User: The target is a PHP domain-containing protein from Chloroflexota.

Target sequence: MLIDLHCHTKVHSACSALTPEALVRAARARGLDGVCITEHDALWQLADIELLAAAMDFVVLRGIEVTTEVGHVLVYGVSLHDPAMATLDELHRIVRAEGGLMYLAHPSRRYGTLPPADLAAVFDSVEVQNGTEGMLQNDNAALLARGLALPGIGGSDSHGVREVGVCATEFEDDVRDEASFLRAMRAGRYAARRL

Starting nanobody, numbered sequentially: QVQLVESGGGLVQPGGSLRLSCAASGFTFSNYLMSWVRQAPGEGFEWVSSIVLWVALHDGDSAKGRFTTSRDDAKNTLYLQMSNLQPEDTGVYYCATENPRGRPREYDSWGQGTQVTVSS

Modelled complex:
């Protein structure tokens, strides 16, 4: 299954021009099987995700792109966004308490504070194909993940229709809802793709 | 043209320390994975460490926490800090660039190397 794991909509991401419906239509037109909406520092209510998925007859999932002192972190499998997530240590504690997942977004992008070098102590995976990053930046992210024996994800980081699905994640396991999504992510049987 | 120049090798007693440097030019240093590779007398090449972005990667069995790899992007310089050196660490130490699209440990460019000798 081919799912774009990093997308923004205008609902909670001021920088995005995408309505949720335009996101889903663009993903379907590109041959994707699903999208994961990862708004800046905001989490969609699960009921709203389920309504959108049903209305569009498409796999729609949710996460957060959390802003921290070390950069952006993709978070999956939590029940709410908490302002305390703005520091990496608090984010790690909250996510672990909920059994969620933390993925270092576009690690070639530089921020003021660097993430810890032992990424596997904090992160479950790395974004190795980001649709807004250049080829060399994505190659370095992939080498980093490989060197740490971590899997890698792909996402478009889309803010407009043309960006949707330029990078995605291919899952071996079936993904249909939040529960099966989290199981597939934990199983690690996926690979990043540039489309 | 890519150029890599190692320095800082020498003769040291067991338990001693050395800091190796690799001066890089001819490419955008900060954009590349850099590696340390060594060759003991009569042996093949052995990967010692790599650094990608801010993260140093070491062989789990090599160095055993005795080596620290770092880079200074402002100076285009790769470093290997070696401590508690043992005779088995003797060899020529090279810095190298790796092709991100090639096979793992397939190095595109190499320095001339710097000799490290650990002997009483």
């Amino acid at each position: 299954m081919l799912i774009d794991l990093h997308c923004h909509t205008k609902v909670h991401s001021a920088c995005s021009a995408l309505t949720p419906e335009a996101l889903v239509r663009a993903a379907r037109a590109r041959g994707l099987d699903g999208v994961c909406i990862t708004e800046h520092d905001a989490l969609w209510q699960l009921a709203d995700i389920e309504l959108l998925a049903a209305a569009m007859d498409f796999v729609v999932l949710r996460g957060i792109e959390v802003t921290t002192e070390v950069g952006h972190v993709l978070v999956y499998g939590v029940s709410l966004h908490d302002p305390a997530m703005a520091t990496l240590d608090e984010l790690h504690r909250i996510v672990r308490a909920e059994g969620g997942l933390m993925y270092l977004a576009h690690p070639s992008r530089r921020y003021g504070t660097l993430p810890p070098a032992d990424l596997a102590a904090v992160f479950d995976s790395v974004e190795v194909q980001n649709g807004t990053e250049g080829m060399l930046q994505n190659d370095n992210a992939a080498l980093l993940a490989r060197g740490l024996a971590l899997p890698g994800i792909g996402g478009s980081d889309s803010h407009g229709v043309r960006e949707v699905g330029v990078c995605a994640t291919e899952f071996e396991d079936d993904v249909r809802d939040e529960a099966s999504f989290l199981r597939a992510m934990r199983a690690g049987r996926y690979a990043a793709r540039r489309l | 043209q890519v150029q890599l120049v190692e320095s800082g090798g020498g003769l040291v007693q067991p338990g001693g320390s050395l800091r190796l440097s690799c001066a890089a030019s001819g490419f955008t240093f900060s954009n590349y994975l850099m590696s340390w590779v060594r060759q003991a007398p009569g042996e093949g090449f052995e990967w010692v460490s790599s650094i990608v972005l801010w993260v140093a990667l070491h062989d789990g069995d090599s160095a055993k926490g005795r080596f620290t790899t770092s880079r200074d992007d402002a100076k285009n310089t790769l470093y290997l800090q070696m401590s508690n050196l043992q005779p088995e660490d003797t060899g020529v130490y090279y810095c190298a660039t790796e092709n991100p699209r090639g096979r793992p440990r397939e190095y595109d460019s190499w320095g001339q190397g710097t000799q490290v000798t650990v002997s009483s």

Expert: All structures and binding changes here are computed predictions, not laboratory measurements.

User: In the first trial, do N31A, L33G, L57F and E106R sacrifice binding strength?

Expert: No, predicted strength improves, and this becomes the template for further mutations. Gly33 gives up leucine's contact with target Leu143 but forms a backbone hydrogen bond to target Asn140, while Ala31 keeps its own. The larger Phe57 adds target Leu144 to Gly147 and Leu148, and Arg106 makes no lasting contact. Either gain may help, but neither is isolated.

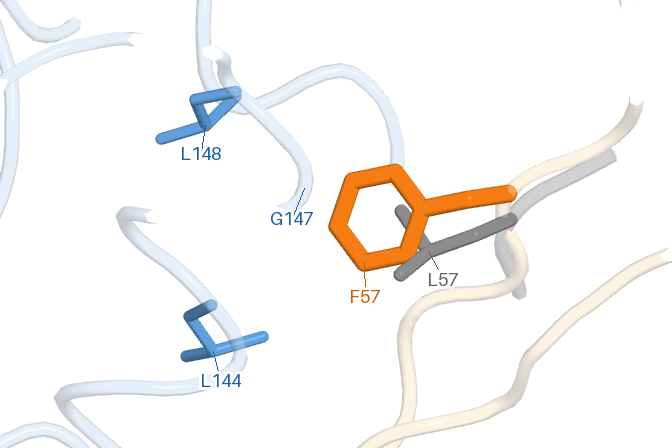
L57F beside target Leu144, Gly147 and Leu148, with the old side chain gray, the new one orange and target residues blue. Each close-up shows one of several predicted models, with close polar atoms joined by dashes; the text follows the consensus of the predictions, so the two can differ.

User: Would you expect A31R, V52A, N99D and R101G to loosen the binder's hold?

Expert: Yes, the predicted hold loosens greatly, leaving no reliable pose. Shrinking Val52 probably reduces packing against target Asn140, Leu143 and Leu144, and glycine cannot replace Arg101's salt bridge to target Asp139.

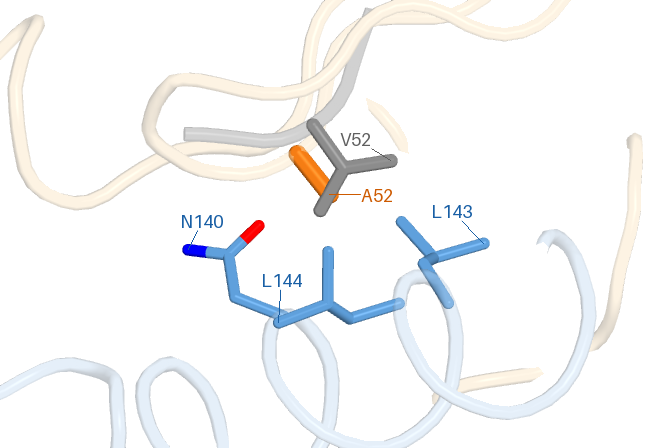
V52A beside target Asn140, Leu143 and Leu144.

User: What would you expect from W54I and E98I?

Expert: Expect much weaker binding, with no dependable placement. Trp54 lies against target Leu104, Leu114 and Pro115 and hydrogen-bonds to that proline's backbone. Isoleucine lacks both the broad ring and its donor, though replacing Glu98 beside target Leu143 may also matter.

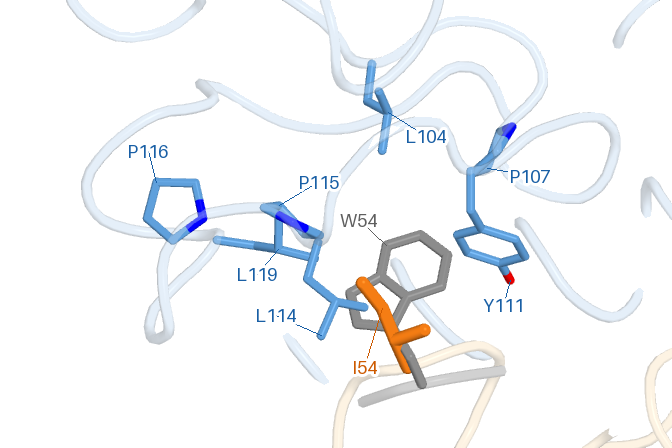
W54I among target Leu104, Leu114 and Pro115.

User: Do F29L, A56V, F57L and R101E sacrifice strength?

Expert: No, computed strength improves, making this the template. The contacts don't explain why: Leu57 loses target Leu144, Glu101 loses the salt bridge to target Asp139, and positions 29 and 56 have no stable target contact before or after.

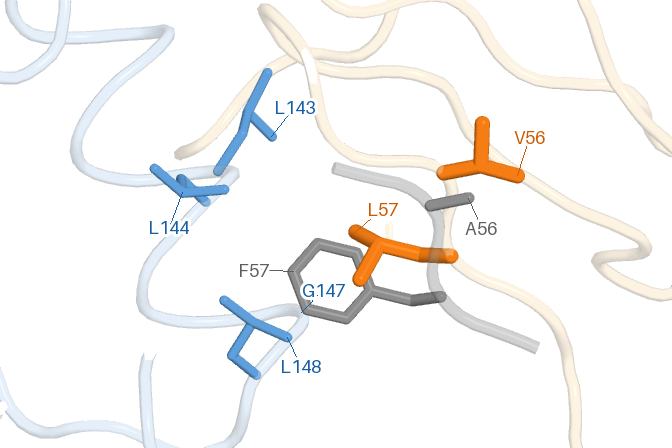
F57L and A56V with target Leu144, Gly147 and Leu148.

User: Would W54I with L57Q loosen the hold?

Expert: Yes, the modelled hold is far looser, and no clear pose emerges. Trp54, which now also reaches target Leu119 and Leu144, again loses its ring. Polar glutamine may also suit target Gly147 and Leu148 less well than Leu57 does.

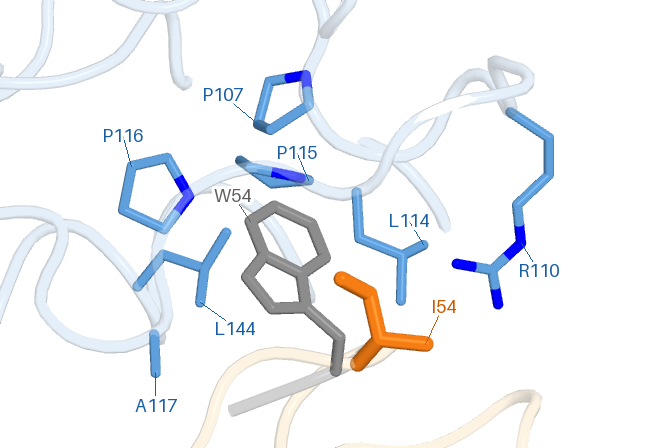
W54I near target Leu114, Pro115 and Leu144.

User: What happens with A31L, V52W, V55Y and E98K?

Expert: Expect far weaker binding and an uncertain pose. Both valines rest against target Leu144, where large rings may not fit. Lysine also reverses the charge of Glu98, which pairs with target Arg146.

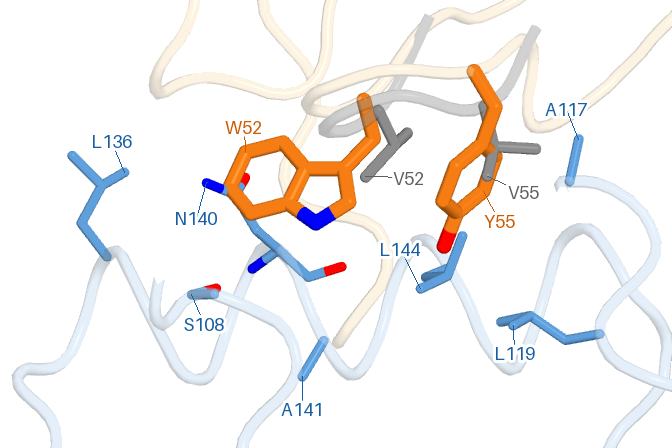
V52W and V55Y, overlaid on the template's pose, near target Ala117, Asn140 and Leu144.

User: Do W54K and N99E cost binding strength?

Expert: Yes, predicted strength falls. Lys54 only grazes target Tyr111 and Thr113, giving up tryptophan's hydrophobic contacts and hydrogen bond. Glu99 gains a backbone hydrogen bond to target Arg146, apparently too little to compensate.

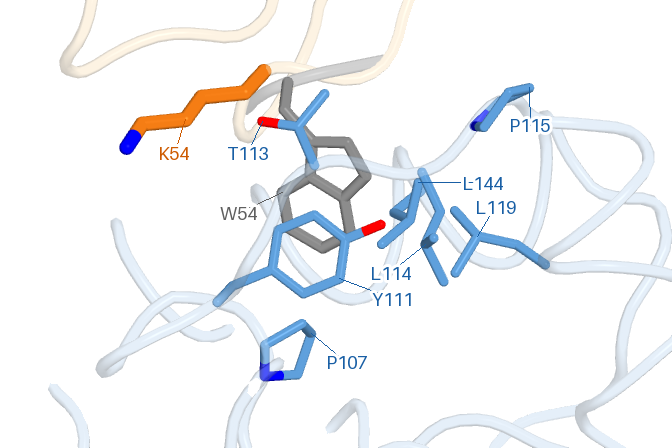
W54K with target Tyr111, Thr113, Leu114 and Pro115.

User: Would you expect A31D, G33L, V56A and E101R to loosen the hold?

Expert: Yes, it is predicted to loosen sharply, even though Arg101 regains its salt bridge to target Asp139. Asp31 keeps the backbone bond to target Asn140 and adds contact with target Leu136. Leu33 trades its own Asn140 bond for contact with target Leu143, which binder Glu98 loses. Bulk at 33 may keep the binder from seating closely.

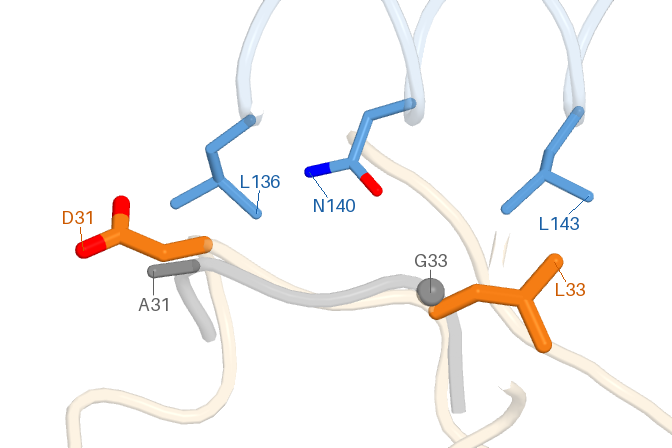
A31D and G33L beside target Leu136, Asn140 and Leu143.

User: What would you expect from L53G and N99W?

Expert: Expect much weaker binding, without a trustworthy pose. Glycine removes the side chain that Leu53 sets against target Pro107, Ser108 and Asn140. Tryptophan adds considerable bulk where Asn99 only brushes target Leu143 and Arg146.

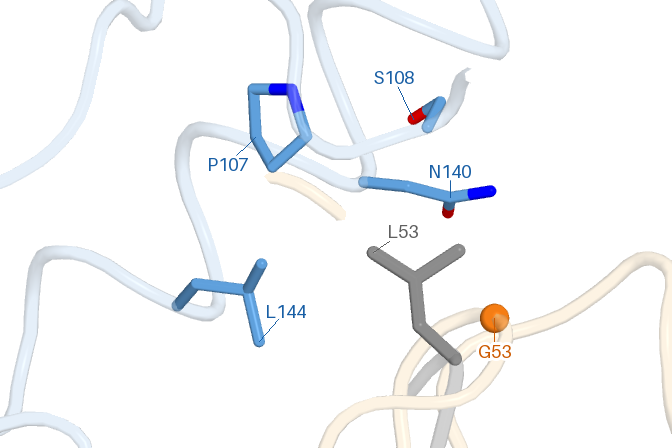
L53G beside target Pro107, Ser108 and Asn140.

User: Do L53H and N99Y sacrifice strength?

Expert: Yes, computed strength drops steeply, and the placement is unresolved. Flat, polar histidine may not reproduce leucine's fit against target Pro107 and Ser108. However, position 99 again receives an aromatic ring, so the effects cannot be separated.

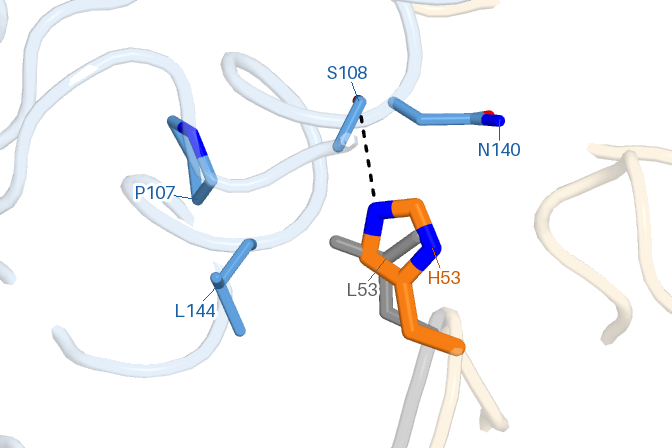
L53H beside target Pro107, Ser108 and Asn140.

User: Would Y32W, V52I, L53V and V55M loosen the hold?

Expert: Yes, the expected hold is far looser, with no settled pose. Tyr32 meets target Leu136, while binder residues 52, 53 and 55 cover the surface around target Asn140 and Leu144. All the replacements are hydrophobic, which suggests that shape matters as well as oiliness.

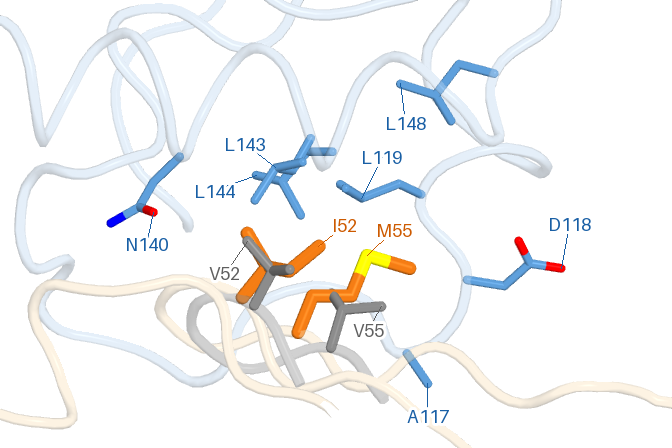
V55M and V52I near target Ala117, Asn140, Leu143 and Leu144.

User: What should Y32F, G33L, V52T and G102S do?

Expert: Expect much weaker binding and no convincing complex. Gly33 and Gly102 make backbone hydrogen bonds to target Asn140 and Arg146 respectively, which added side chains could disturb. Thr52 introduces a hydroxyl where valine meets target leucines, while Phe32 removes one.

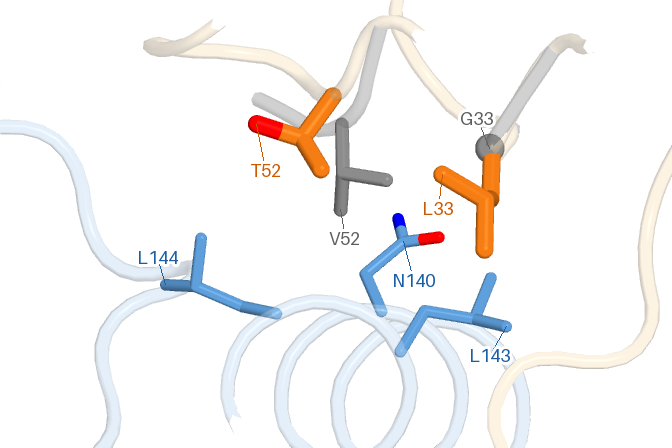
V52T and G33L, overlaid on the template's pose, beside target Asn140, Leu143 and Leu144.

User: Do G33L and W54Y sacrifice strength?

Expert: Yes, the predicted loss is large, and the pose is uncertain. Tyrosine is aromatic but may not reproduce Trp54's bond to target Pro115. Leu33 could also account for the loss, since it again replaces the glycine bonded to target Asn140.

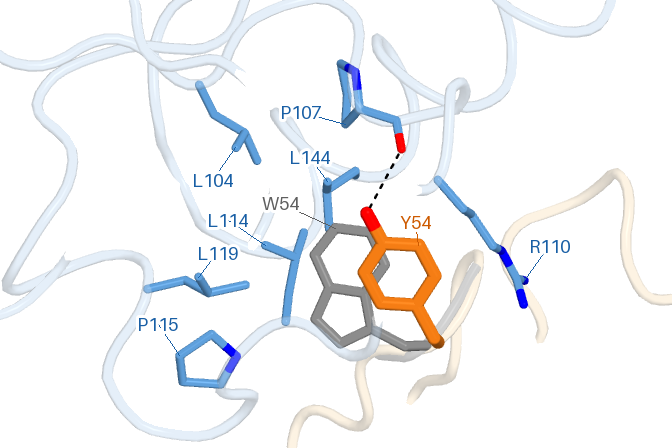
W54Y among target Leu104, Leu114, Pro115 and Leu119.

User: Would you expect L57F and E98D to loosen the hold?

Expert: No, the predicted hold tightens, and this becomes the template. Phe57 trades target Leu148 for Leu144, and the shorter Asp98 keeps both the contact with target Leu143 and the salt bridge to target Arg146. Binder Leu53 and Val55 gain target Leu144 and Leu119 respectively, suggesting that the pair of mutations allows a snugger fit.

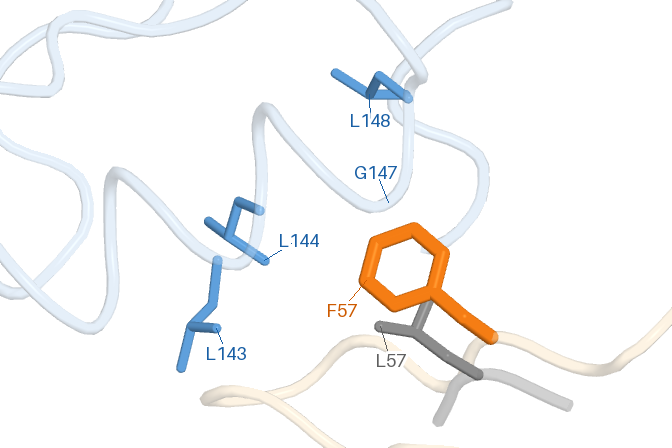
L57F beside target Leu144, Gly147 and Leu148.

User: What would you expect from A31D, D98E, N99D and E101K?

Expert: Expect weaker binding. Asp31 adds target Leu136, Lys101 forms a salt bridge with target Asp139, and positions 98 and 99 keep their bonds to target Arg146. But binder Trp54 loses target Leu104 and moves its hydrogen bond from target Pro115 to Leu114, which may outweigh those gains.

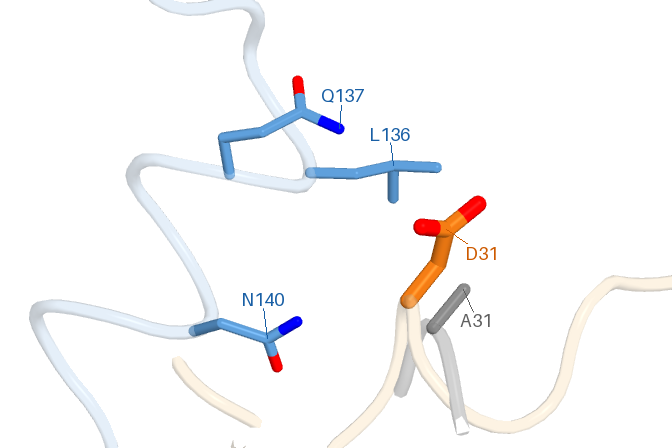
A31D beside target Leu136, Gln137 and Asn140.

User: Do V52Q, L53D, D98L and P100Y sacrifice strength?

Expert: Yes, modelled strength falls greatly, with no reliable placement. Polar groups replace two hydrophobic side chains against target Leu144, and Leu98 cannot form a salt bridge with target Arg146. Tyrosine may also crowd Pro100's place against target Asp139 and Leu143.

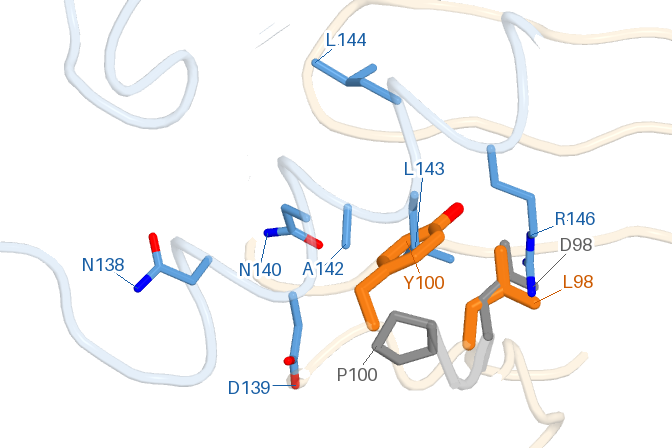
P100Y and D98L, overlaid on the template's pose, near target Asp139, Leu143 and Arg146.

User: Would Y32F, L53T, V55F and P100R loosen the hold?

Expert: Yes, a much looser hold is predicted, without a clear pose. Arginine replaces rigid Pro100 against the target helix, and Phe32 drops a hydroxyl from the ring meeting target Leu136. Around target Leu144, Thr53 offers less hydrophobic surface and Phe55 may be too large. Any of these could contribute.

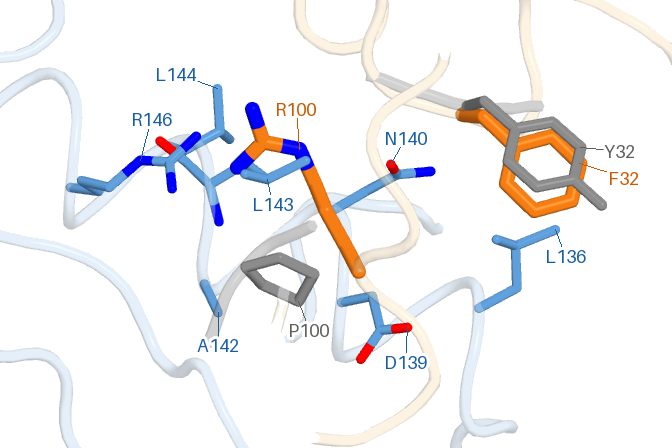
P100R and Y32F, overlaid on the template's pose, near target Leu136, Asp139 and Leu143.

User: Which design is best overall, and what does this target want?

Expert: The template reached with L57F and E98D is predicted to bind far better than the start. It carries F29L, N31A, L33G, A56V, L57F, E98D, R101E and E106R.

Final sequence: QVQLVESGGGLVQPGGSLRLSCAASGFTLSAYGMSWVRQAPGEGFEWVSSIVLWVVFHDGDSAKGRFTTSRDDAKNTLYLQMSNLQPEDTGVYYCATDNPEGRPRRYDSWGQGTQVTVSS

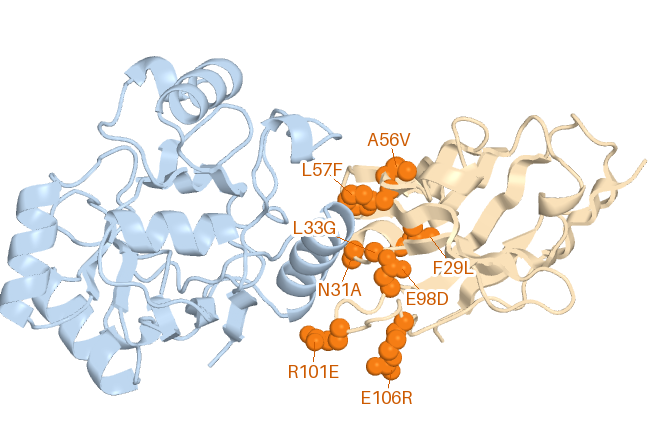
The final complex, with the target pale blue, the binder pale orange and side chains that differ from the start as orange spheres.

The predictions favor a hydrophobic CDR2 fitted against the target helix around Leu144 and the neighboring loop. Trp54 supplies a broad ring and a hydrogen bond to target Pro115, supported by aliphatic Val52, Leu53 and Val55. Phenylalanine and leucine at 57 both appear in improved designs.

Along the helix, they favor small residues at 31 and 33, whose backbones bond to target Asn140, with Tyr32 against target Leu136. In CDR3, they favor an acid at 98 for target Arg146 and compact Pro100 against target Asp139 and Leu143. A salt bridge from 101 appears dispensable.

They disfavor replacing Trp54, resizing or adding polarity at 52, 53 or 55, restoring leucine at 33, removing the acid at 98, and adding bulk at 99 or 100. Because every trial combines mutations, these preferences for individual positions remain inferences.